The target is an HPr family phosphocarrier protein from a Planctomycetaceae bacterium.

Target sequence: MSVSMGKSQTETRSVELCLEQGLHLRVCSLLVSIVTPFDGSVKISHQDRTADATSMFELLQLVALKGAVLEIEANGNDPTSVIDQIEEVLSGKREY

Starting nanobody, numbered sequentially along the chain: QVQLQESGGGLVQPGGSLRLSCAASGSTDSINLTGWYRQDPGKGRELVALIFNDGDTSYAGSVKGRFTISRDNAKNTVYLEMSSLKPEDTAVYYCNAMIIDRGFVTRNFWGQGTQVTVSS

The predicted pose of the binder on its target:
Amino acid sequence: MSVSMGKSQTETRSVELCLEQGLHLRVCSLLVSIVTPFDGSVKISHQDRTADATSMFELLQLVALKGAVLEIEANGNDPTSVIDQIEEVLSGKREY
Amino acid sequence: QVQLQESGGGLVQPGGSLRLSCAASGSTDSINLTGWYRQDPGKGRELVALIFNDGDTSYAGSVKGRFTISRDNAKNTVYLEMSSLKPEDTAVYYCNAMIIDRGFVTRNFWGQGTQVTVSS
């Protein structure tokens, strides 16, 4: 049986929030739905605030409005895929 | 507990249509969000479509305008209607249901998956 330790990777990306109403409850629910099945951890930061992306309360507390630059950090298996999905939401390319 | 059963996958030609079903049984009153995900081997699961309790929906950009998620509360079943299918839509499709209590996901449940293959 192989050891799984070589599959965890870290990726970061900066994304501008393009949503007219910012990072509101409905958007946070969507982000949680993207991140919850991810095998790893995701953090989203706005200025000096950092949120665990599986927590709707922490995401709301980022107080991010349209134009905010958010830093996404994903550590786990296939972090590029989860960050791509998050970016699609934040950039306004996903249905609202 | 909640059990999810997917059905409706299969082989279809490009441009074709399929309807996937996700039947939920058990303690379904607490479900807040239901979604369809898809996965290629060795990769993470991509959220394809999501339906909220109030009926609002969200779609990945790659499927917007082609896929429709809907819910039949009487049957405890969520559907994914797929049209204009492309080879890139080939994947195992999974249904997921989430229970959110006071802002936290307290549980989520997966079905076993249904294969969709789009090829000529």

All structures and effects on binding described here were computed, not measured.

## Round 1: Position 54

Mutating the binder's aspartate 54 to proline lowered predicted affinity. In CDR2, Asp54 had formed a salt bridge with the target's Arg26, whereas uncharged proline made no lasting contact. Losing that charge pair probably explained the drop.

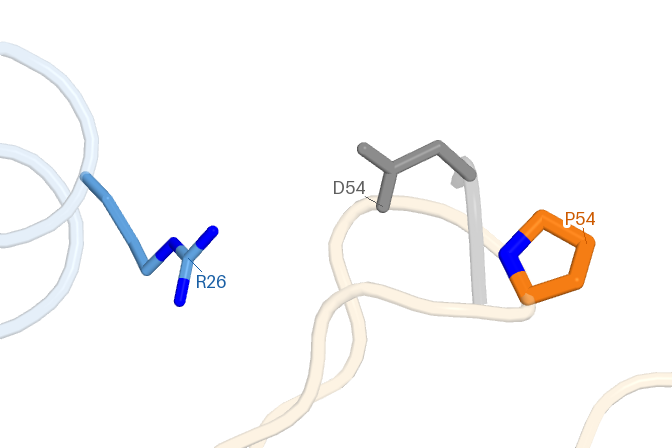
Aspartate 54 to proline is shown near Arg26, with the old side chain gray, the new one orange and target residues blue. These views use one predicted model apiece and draw its polar contacts as dashes; the description keeps to bonds found in a majority of the models.

## Round 2: Positions 56 and 58

With aspartate 56 changed to tyrosine and serine 58 to arginine, the design scored far below the incumbent, the best design so far. No reliable binding pose emerged. Asp56 had also paired with the target's Arg26, while Ser58 had touched its Leu30 and hydrogen-bonded to its Arg94 and Glu95 backbone. Making CDR2 more positive beside two arginines may have been unfavorable.

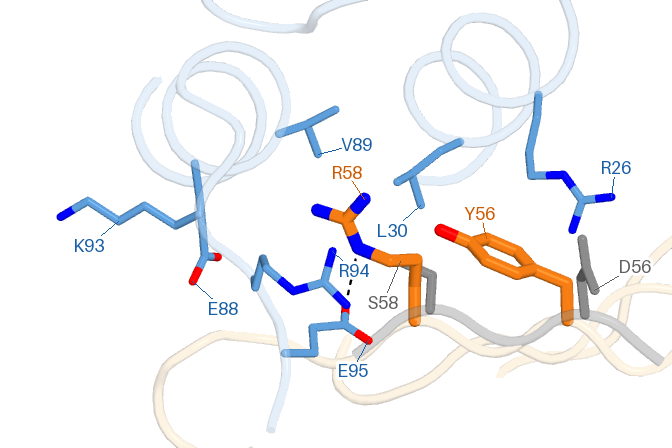
Aspartate 56 to tyrosine and serine 58 to arginine appear with target Arg26, Leu30, Arg94 and Glu95.

## Round 3: Positions 58 and 59

Serine 58 to lysine plus tyrosine 59 to arginine sharply decreased predicted affinity. The binder could not be placed with confidence. Both original residues had sat by the target's Arg94, which might have repelled the added positive charges.

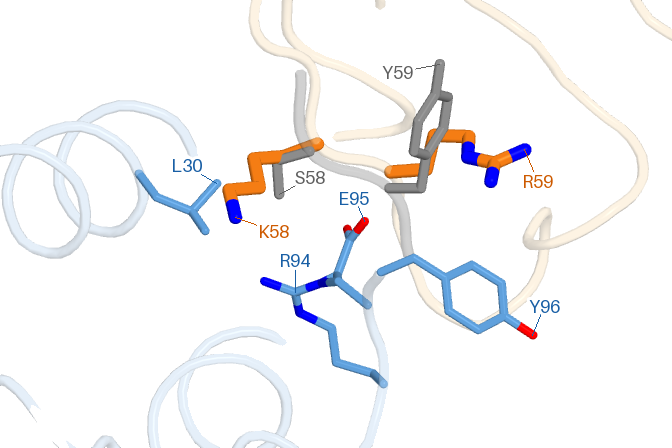
Serine 58 to lysine and tyrosine 59 to arginine appear with target Leu30, Arg94, Glu95 and Tyr96.

## Round 4: Positions 57 and 108

Predicted affinity was lower after mutating threonine 57 to asparagine and asparagine 108 to glutamine. Position 57 traded a faint contact with the target's Glu95 for one with Tyr96, and position 108, in CDR3, still only grazed target Thr36. These small shifts did not explain the loss.

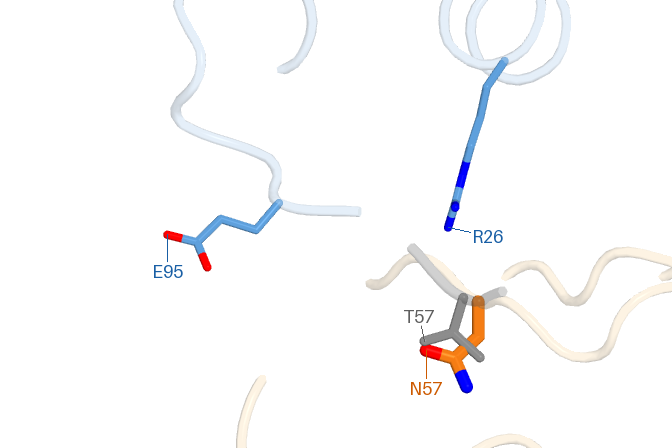
Threonine 57 to asparagine is shown with target Arg26 and Glu95.

## Round 5: Position 58

Serine 58 to glycine scored far below the incumbent. The pose became uncertain, suggesting that a side chain here helped seat CDR2 against the target's Leu30 and Arg94. Glycine may also have loosened the backbone.

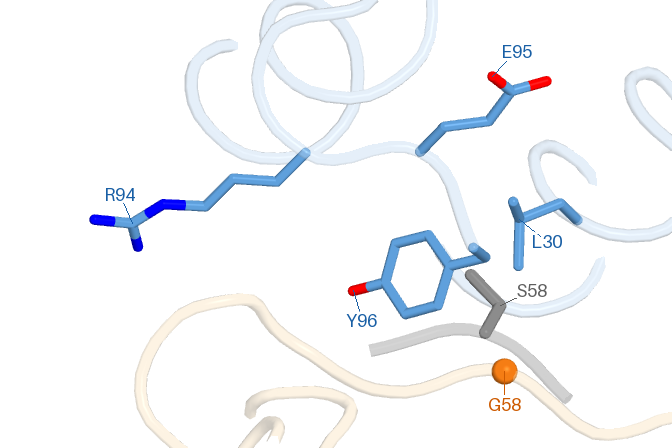
Serine 58 to glycine is shown with target Leu30, Arg94, Glu95 and Tyr96.

## Round 6: Position 58

Changing serine 58 to histidine decreased predicted affinity. With no dependable pose, it remained unclear whether the polar ring could replace any of serine's hydrogen bonds to the target.

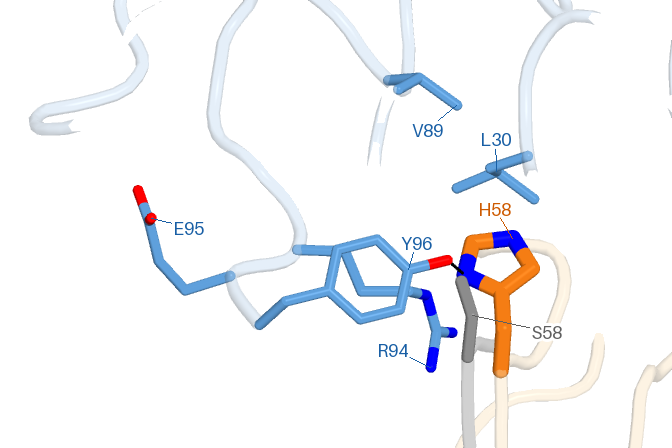
Serine 58 to histidine is shown with target Leu30, Arg94, Glu95 and Tyr96.

## Round 7: Positions 33 and 52

Leucine 33 to isoleucine, combined with phenylalanine 52 to aspartate, gave lower predicted affinity. The complex was poorly defined. Leu33 in CDR1 had only brushed the target, but Phe52 in CDR2 had rested against target Arg26 and Ser29. Losing that broad ring was a plausible, unproven cause.

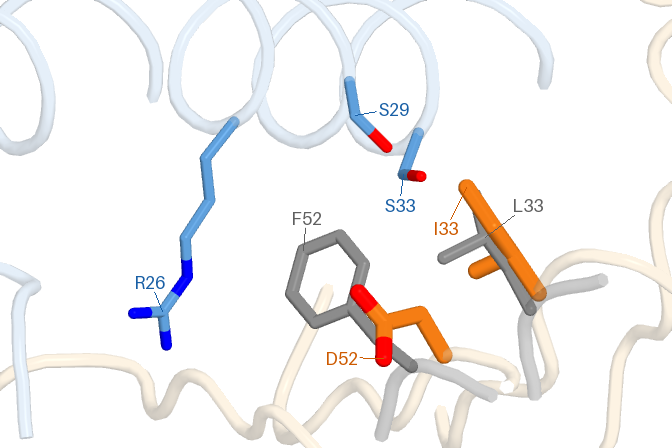
Leucine 33 to isoleucine and phenylalanine 52 to aspartate appear with target Arg26, Ser29 and Ser33.

## Round 8: Position 53

Mutating asparagine 53 to serine increased predicted affinity, and this variant became the incumbent. Neither residue touched the target consistently, so contacts did not explain the gain. An indirect effect on the shape of CDR2 was possible.

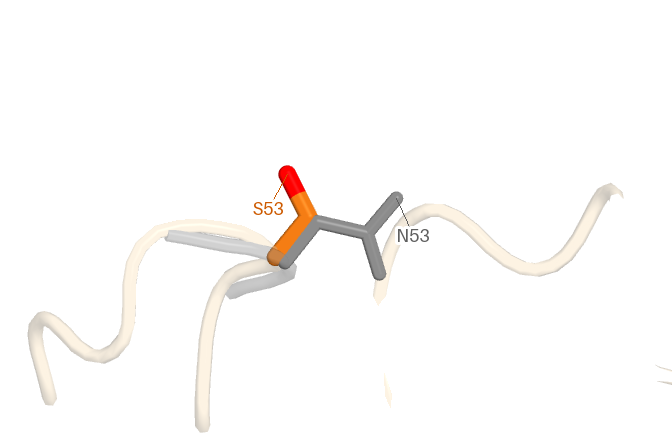
Asparagine 53 to serine is shown, with no target residue close enough to draw.

## Round 9: Positions 52 and 98

Predicted affinity fell steeply with phenylalanine 52 to glutamine and methionine 98 to leucine. No convincing pose remained. Phe52 had lain against the target's Arg26, and Met98 in CDR3 against its Ser33 and Thr36, so two packing sites were altered at once.

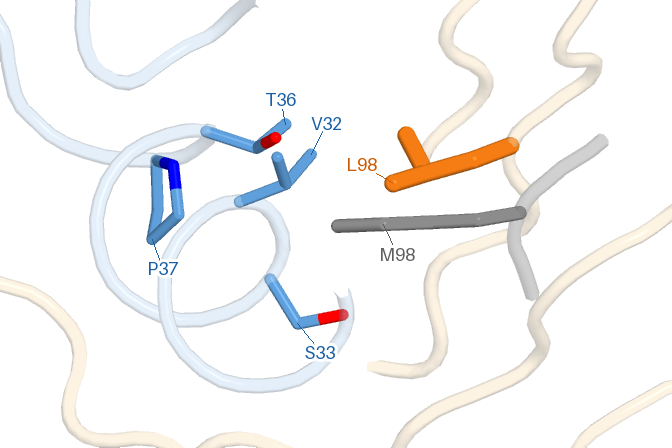
Methionine 98 to leucine is shown with target Val32, Ser33, Thr36 and Pro37.

## Round 10: Positions 52 and 58

A design carrying phenylalanine 52 to leucine and serine 58 to isoleucine scored far below the incumbent. Its placement was uncertain. The pair removed both the ring beside target Arg26 and the hydroxyl near target Arg94, and aliphatic bulk apparently did not compensate.

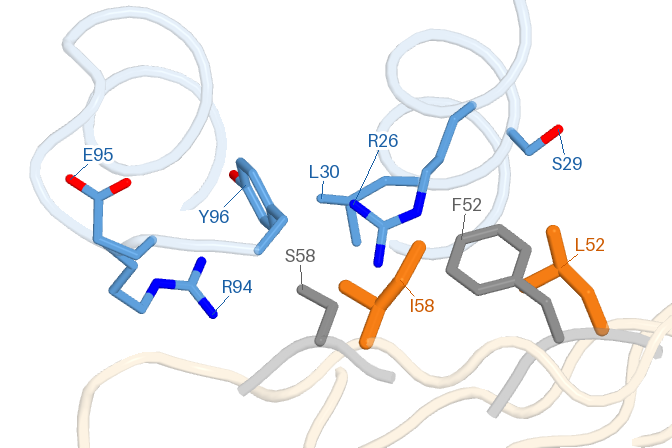
Phenylalanine 52 to leucine and serine 58 to isoleucine appear with target Arg26, Leu30 and Arg94.

## Round 11: Position 58

Serine 58 to aspartate made predicted affinity much lower. Asp58 kept the contact with target Leu30 and formed a salt bridge with Arg94, but the binder's framework Leu47 lost its packing and backbone hydrogen bond to that arginine. Framework Gly44 also lost its bond to target Asp78. The new charge pair seemingly cost more than it supplied.

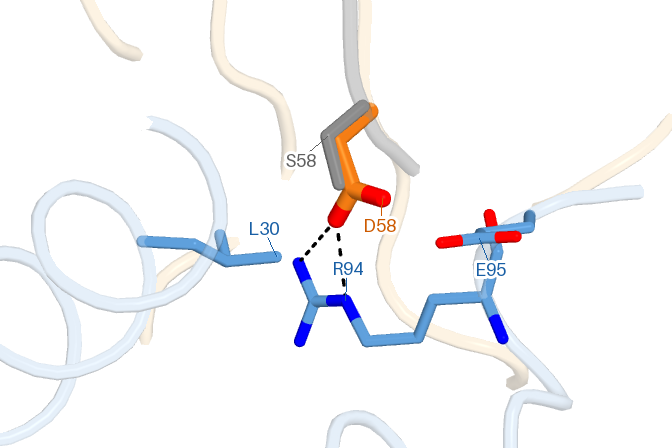
Serine 58 to aspartate is shown with target Leu30, Arg94 and Glu95.

## Round 12: Position 59

Predicted affinity decreased when tyrosine 59 was mutated to phenylalanine. Both rings only skimmed the target's Arg94 and Glu95, so the contacts gave no reason for missing the hydroxyl.

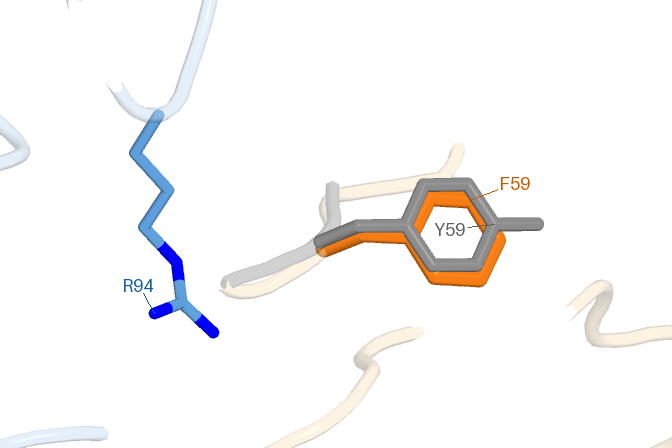
Tyrosine 59 to phenylalanine is shown with target Arg94.

## Round 13: Positions 58 and 59

Together, serine 58 to histidine and tyrosine 59 to phenylalanine scored far below the incumbent. No trustworthy pose was found. Each mutation had been unfavorable alone, and their effects beside the target's Arg94 probably accumulated.

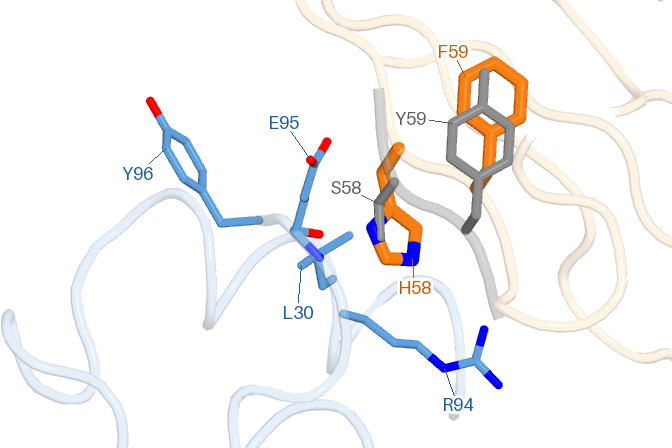
Serine 58 to histidine and tyrosine 59 to phenylalanine appear with target Leu30, Arg94, Glu95 and Tyr96.

## Round 14: Position 103

Glycine 103 to asparagine gave higher predicted affinity and was carried forward. In CDR3, glycine had made a backbone hydrogen bond with target Met56, while asparagine had no steady contact.

Elsewhere, the binder's Arg45 gained packing against target Pro37, its Lys64 formed a salt bridge with target Glu95, and its Met98 shifted from target Thr36 to Val32. Framework contacts with target Asp78 and Gln85 disappeared. The benefit may have come from a resettling of the whole interface.

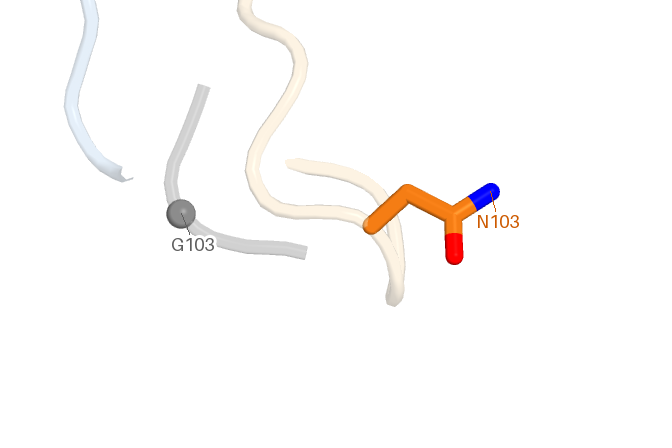
Glycine 103 to asparagine is shown with the old binder laid onto the new pose and no target residue close enough to draw.

## Round 15: Positions 52 and 100

Mutating phenylalanine 52 to aspartate and isoleucine 100 to arginine greatly decreased predicted affinity. The pose was unresolved. Besides removing the ring from target Arg26, the pair put a charge where Ile100 had lightly touched target Ser29 and nonpolar Met56. Either change could have been responsible.

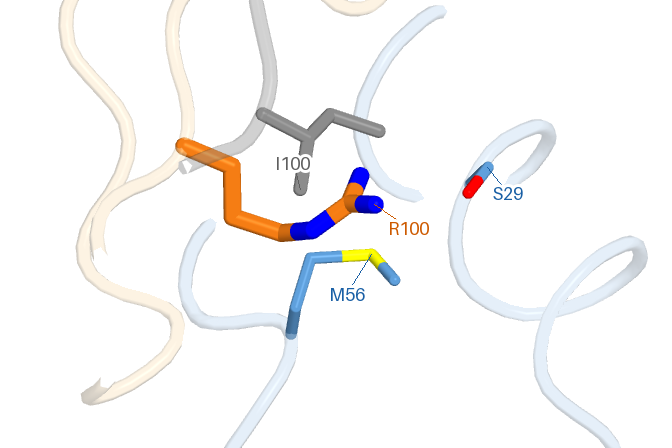
Isoleucine 100 to arginine is shown with target Ser29 and Met56.

## Round 16: Position 98

On its own, methionine 98 to leucine scored below the incumbent. Methionine had packed against the target's Val32 and Ser33, whereas leucine only grazed these and Ser29. The longer, unbranched chain probably followed this helix surface better.

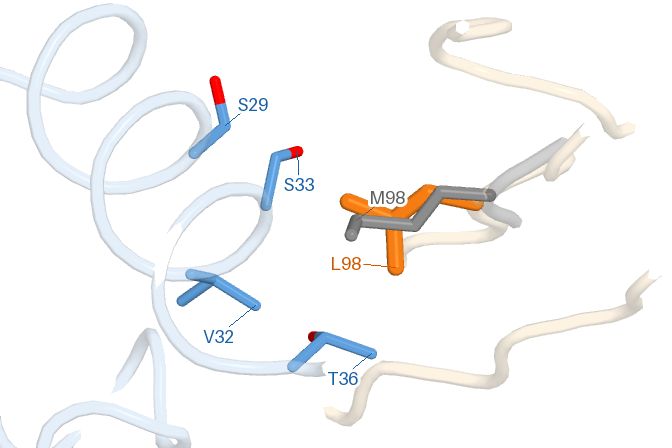
Methionine 98 to leucine is shown with target Ser29, Val32, Ser33 and Thr36.

## Round 17: Positions 56 and 104

Predicted affinity was far lower with aspartate 56 to tyrosine and phenylalanine 104 to proline. No clear binding arrangement emerged. Asp56 had paired with target Arg26, and Phe104 in CDR3 had covered a hydrophobic patch of target Leu25, Met56, Phe57 and Leu60. Tyrosine lacked the charge and proline the reach, so both losses may have mattered.

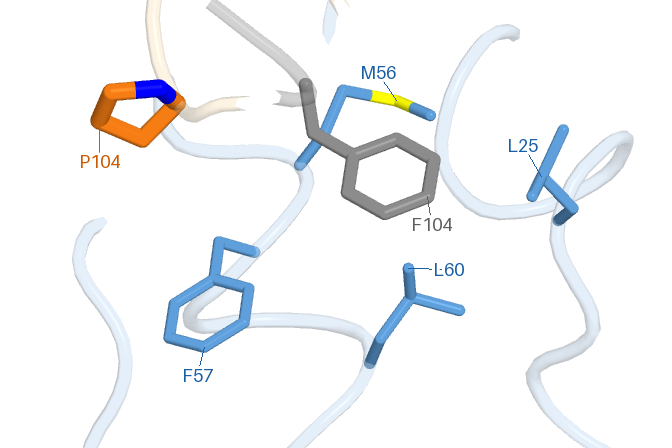
Phenylalanine 104 to proline is shown with target Leu25, Met56, Phe57 and Leu60, the variant laid onto the earlier design's pose.

## Round 18: Positions 32 and 58

Asparagine 32 to aspartate with serine 58 to tyrosine increased predicted affinity, and both were kept. Position 32, in CDR1, made no steady contact before or after. Tyr58 gave up serine's hydrogen bonds, kept the packing against target Tyr96 and added Leu30.

The binder's Asp56 and the backbone of its Thr57 now engaged target Arg94, and its Leu33 settled against target Ser29, although its Lys64 salt bridge and two packing contacts were lost. The large ring plausibly suited this partly nonpolar site, but neither mutation was tested alone.

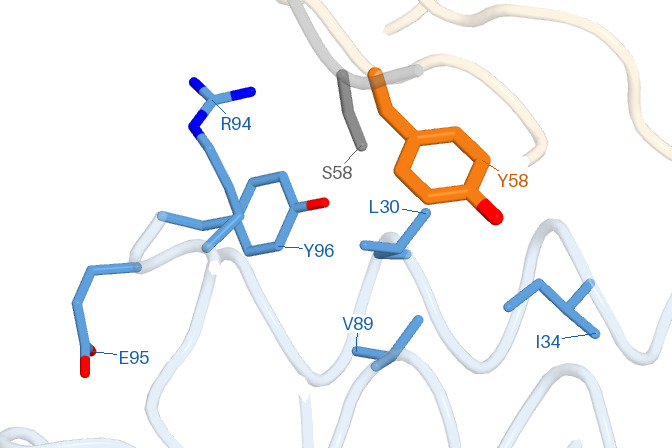
Serine 58 to tyrosine is shown with target Leu30, Ile34, Val89, Arg94, Glu95 and Tyr96.

## What this target wants

The best design came from round 18 and carried Asp32, Ser53, Tyr58 and Asn103. Its interface was confidently modelled, and its predicted affinity was far higher than the starting nanobody's.

Final sequence: QVQLQESGGGLVQPGGSLRLSCAASGSTDSIDLTGWYRQDPGKGRELVALIFSDGDTYYAGSVKGRFTISRDNAKNTVYLEMSSLKPEDTAVYYCNAMIIDRNFVTRNFWGQGTQVTVSS

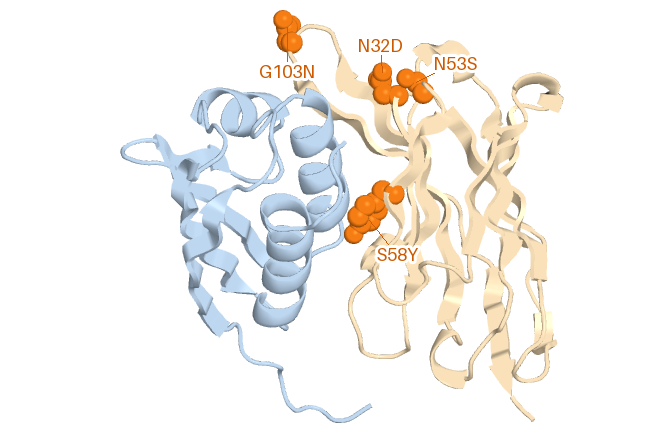
The final complex is shown with the target pale blue, the binder pale orange and side chains that differ from the start as orange spheres.

The predictions favored acidic side chains at binder positions 54 and 56, facing target Arg26 and Arg94, with Phe52 resting against Arg26. They favored flexible Met98 along the target's Val32 and Ser33, and nonpolar Ile100 and Phe104 at the patch around its Met56. Support for binder positions 52, 56, 100 and 104 came only from contacts and paired mutations. The binder's Tyr37, Arg45, Leu47 and Leu50, never varied, covered the target from Leu30 to Pro37.

Binder position 58 was selective. Tyrosine, alongside Asp32, did best, while designs with glycine, histidine, isoleucine or a charged residue there scored below their serine counterparts. Ser53 and Asn103 were favored without steady target contact. The predictions argued against replacing the binder's Phe52, removing the hydroxyl of its Tyr59, or bringing positive charge toward the target's arginines.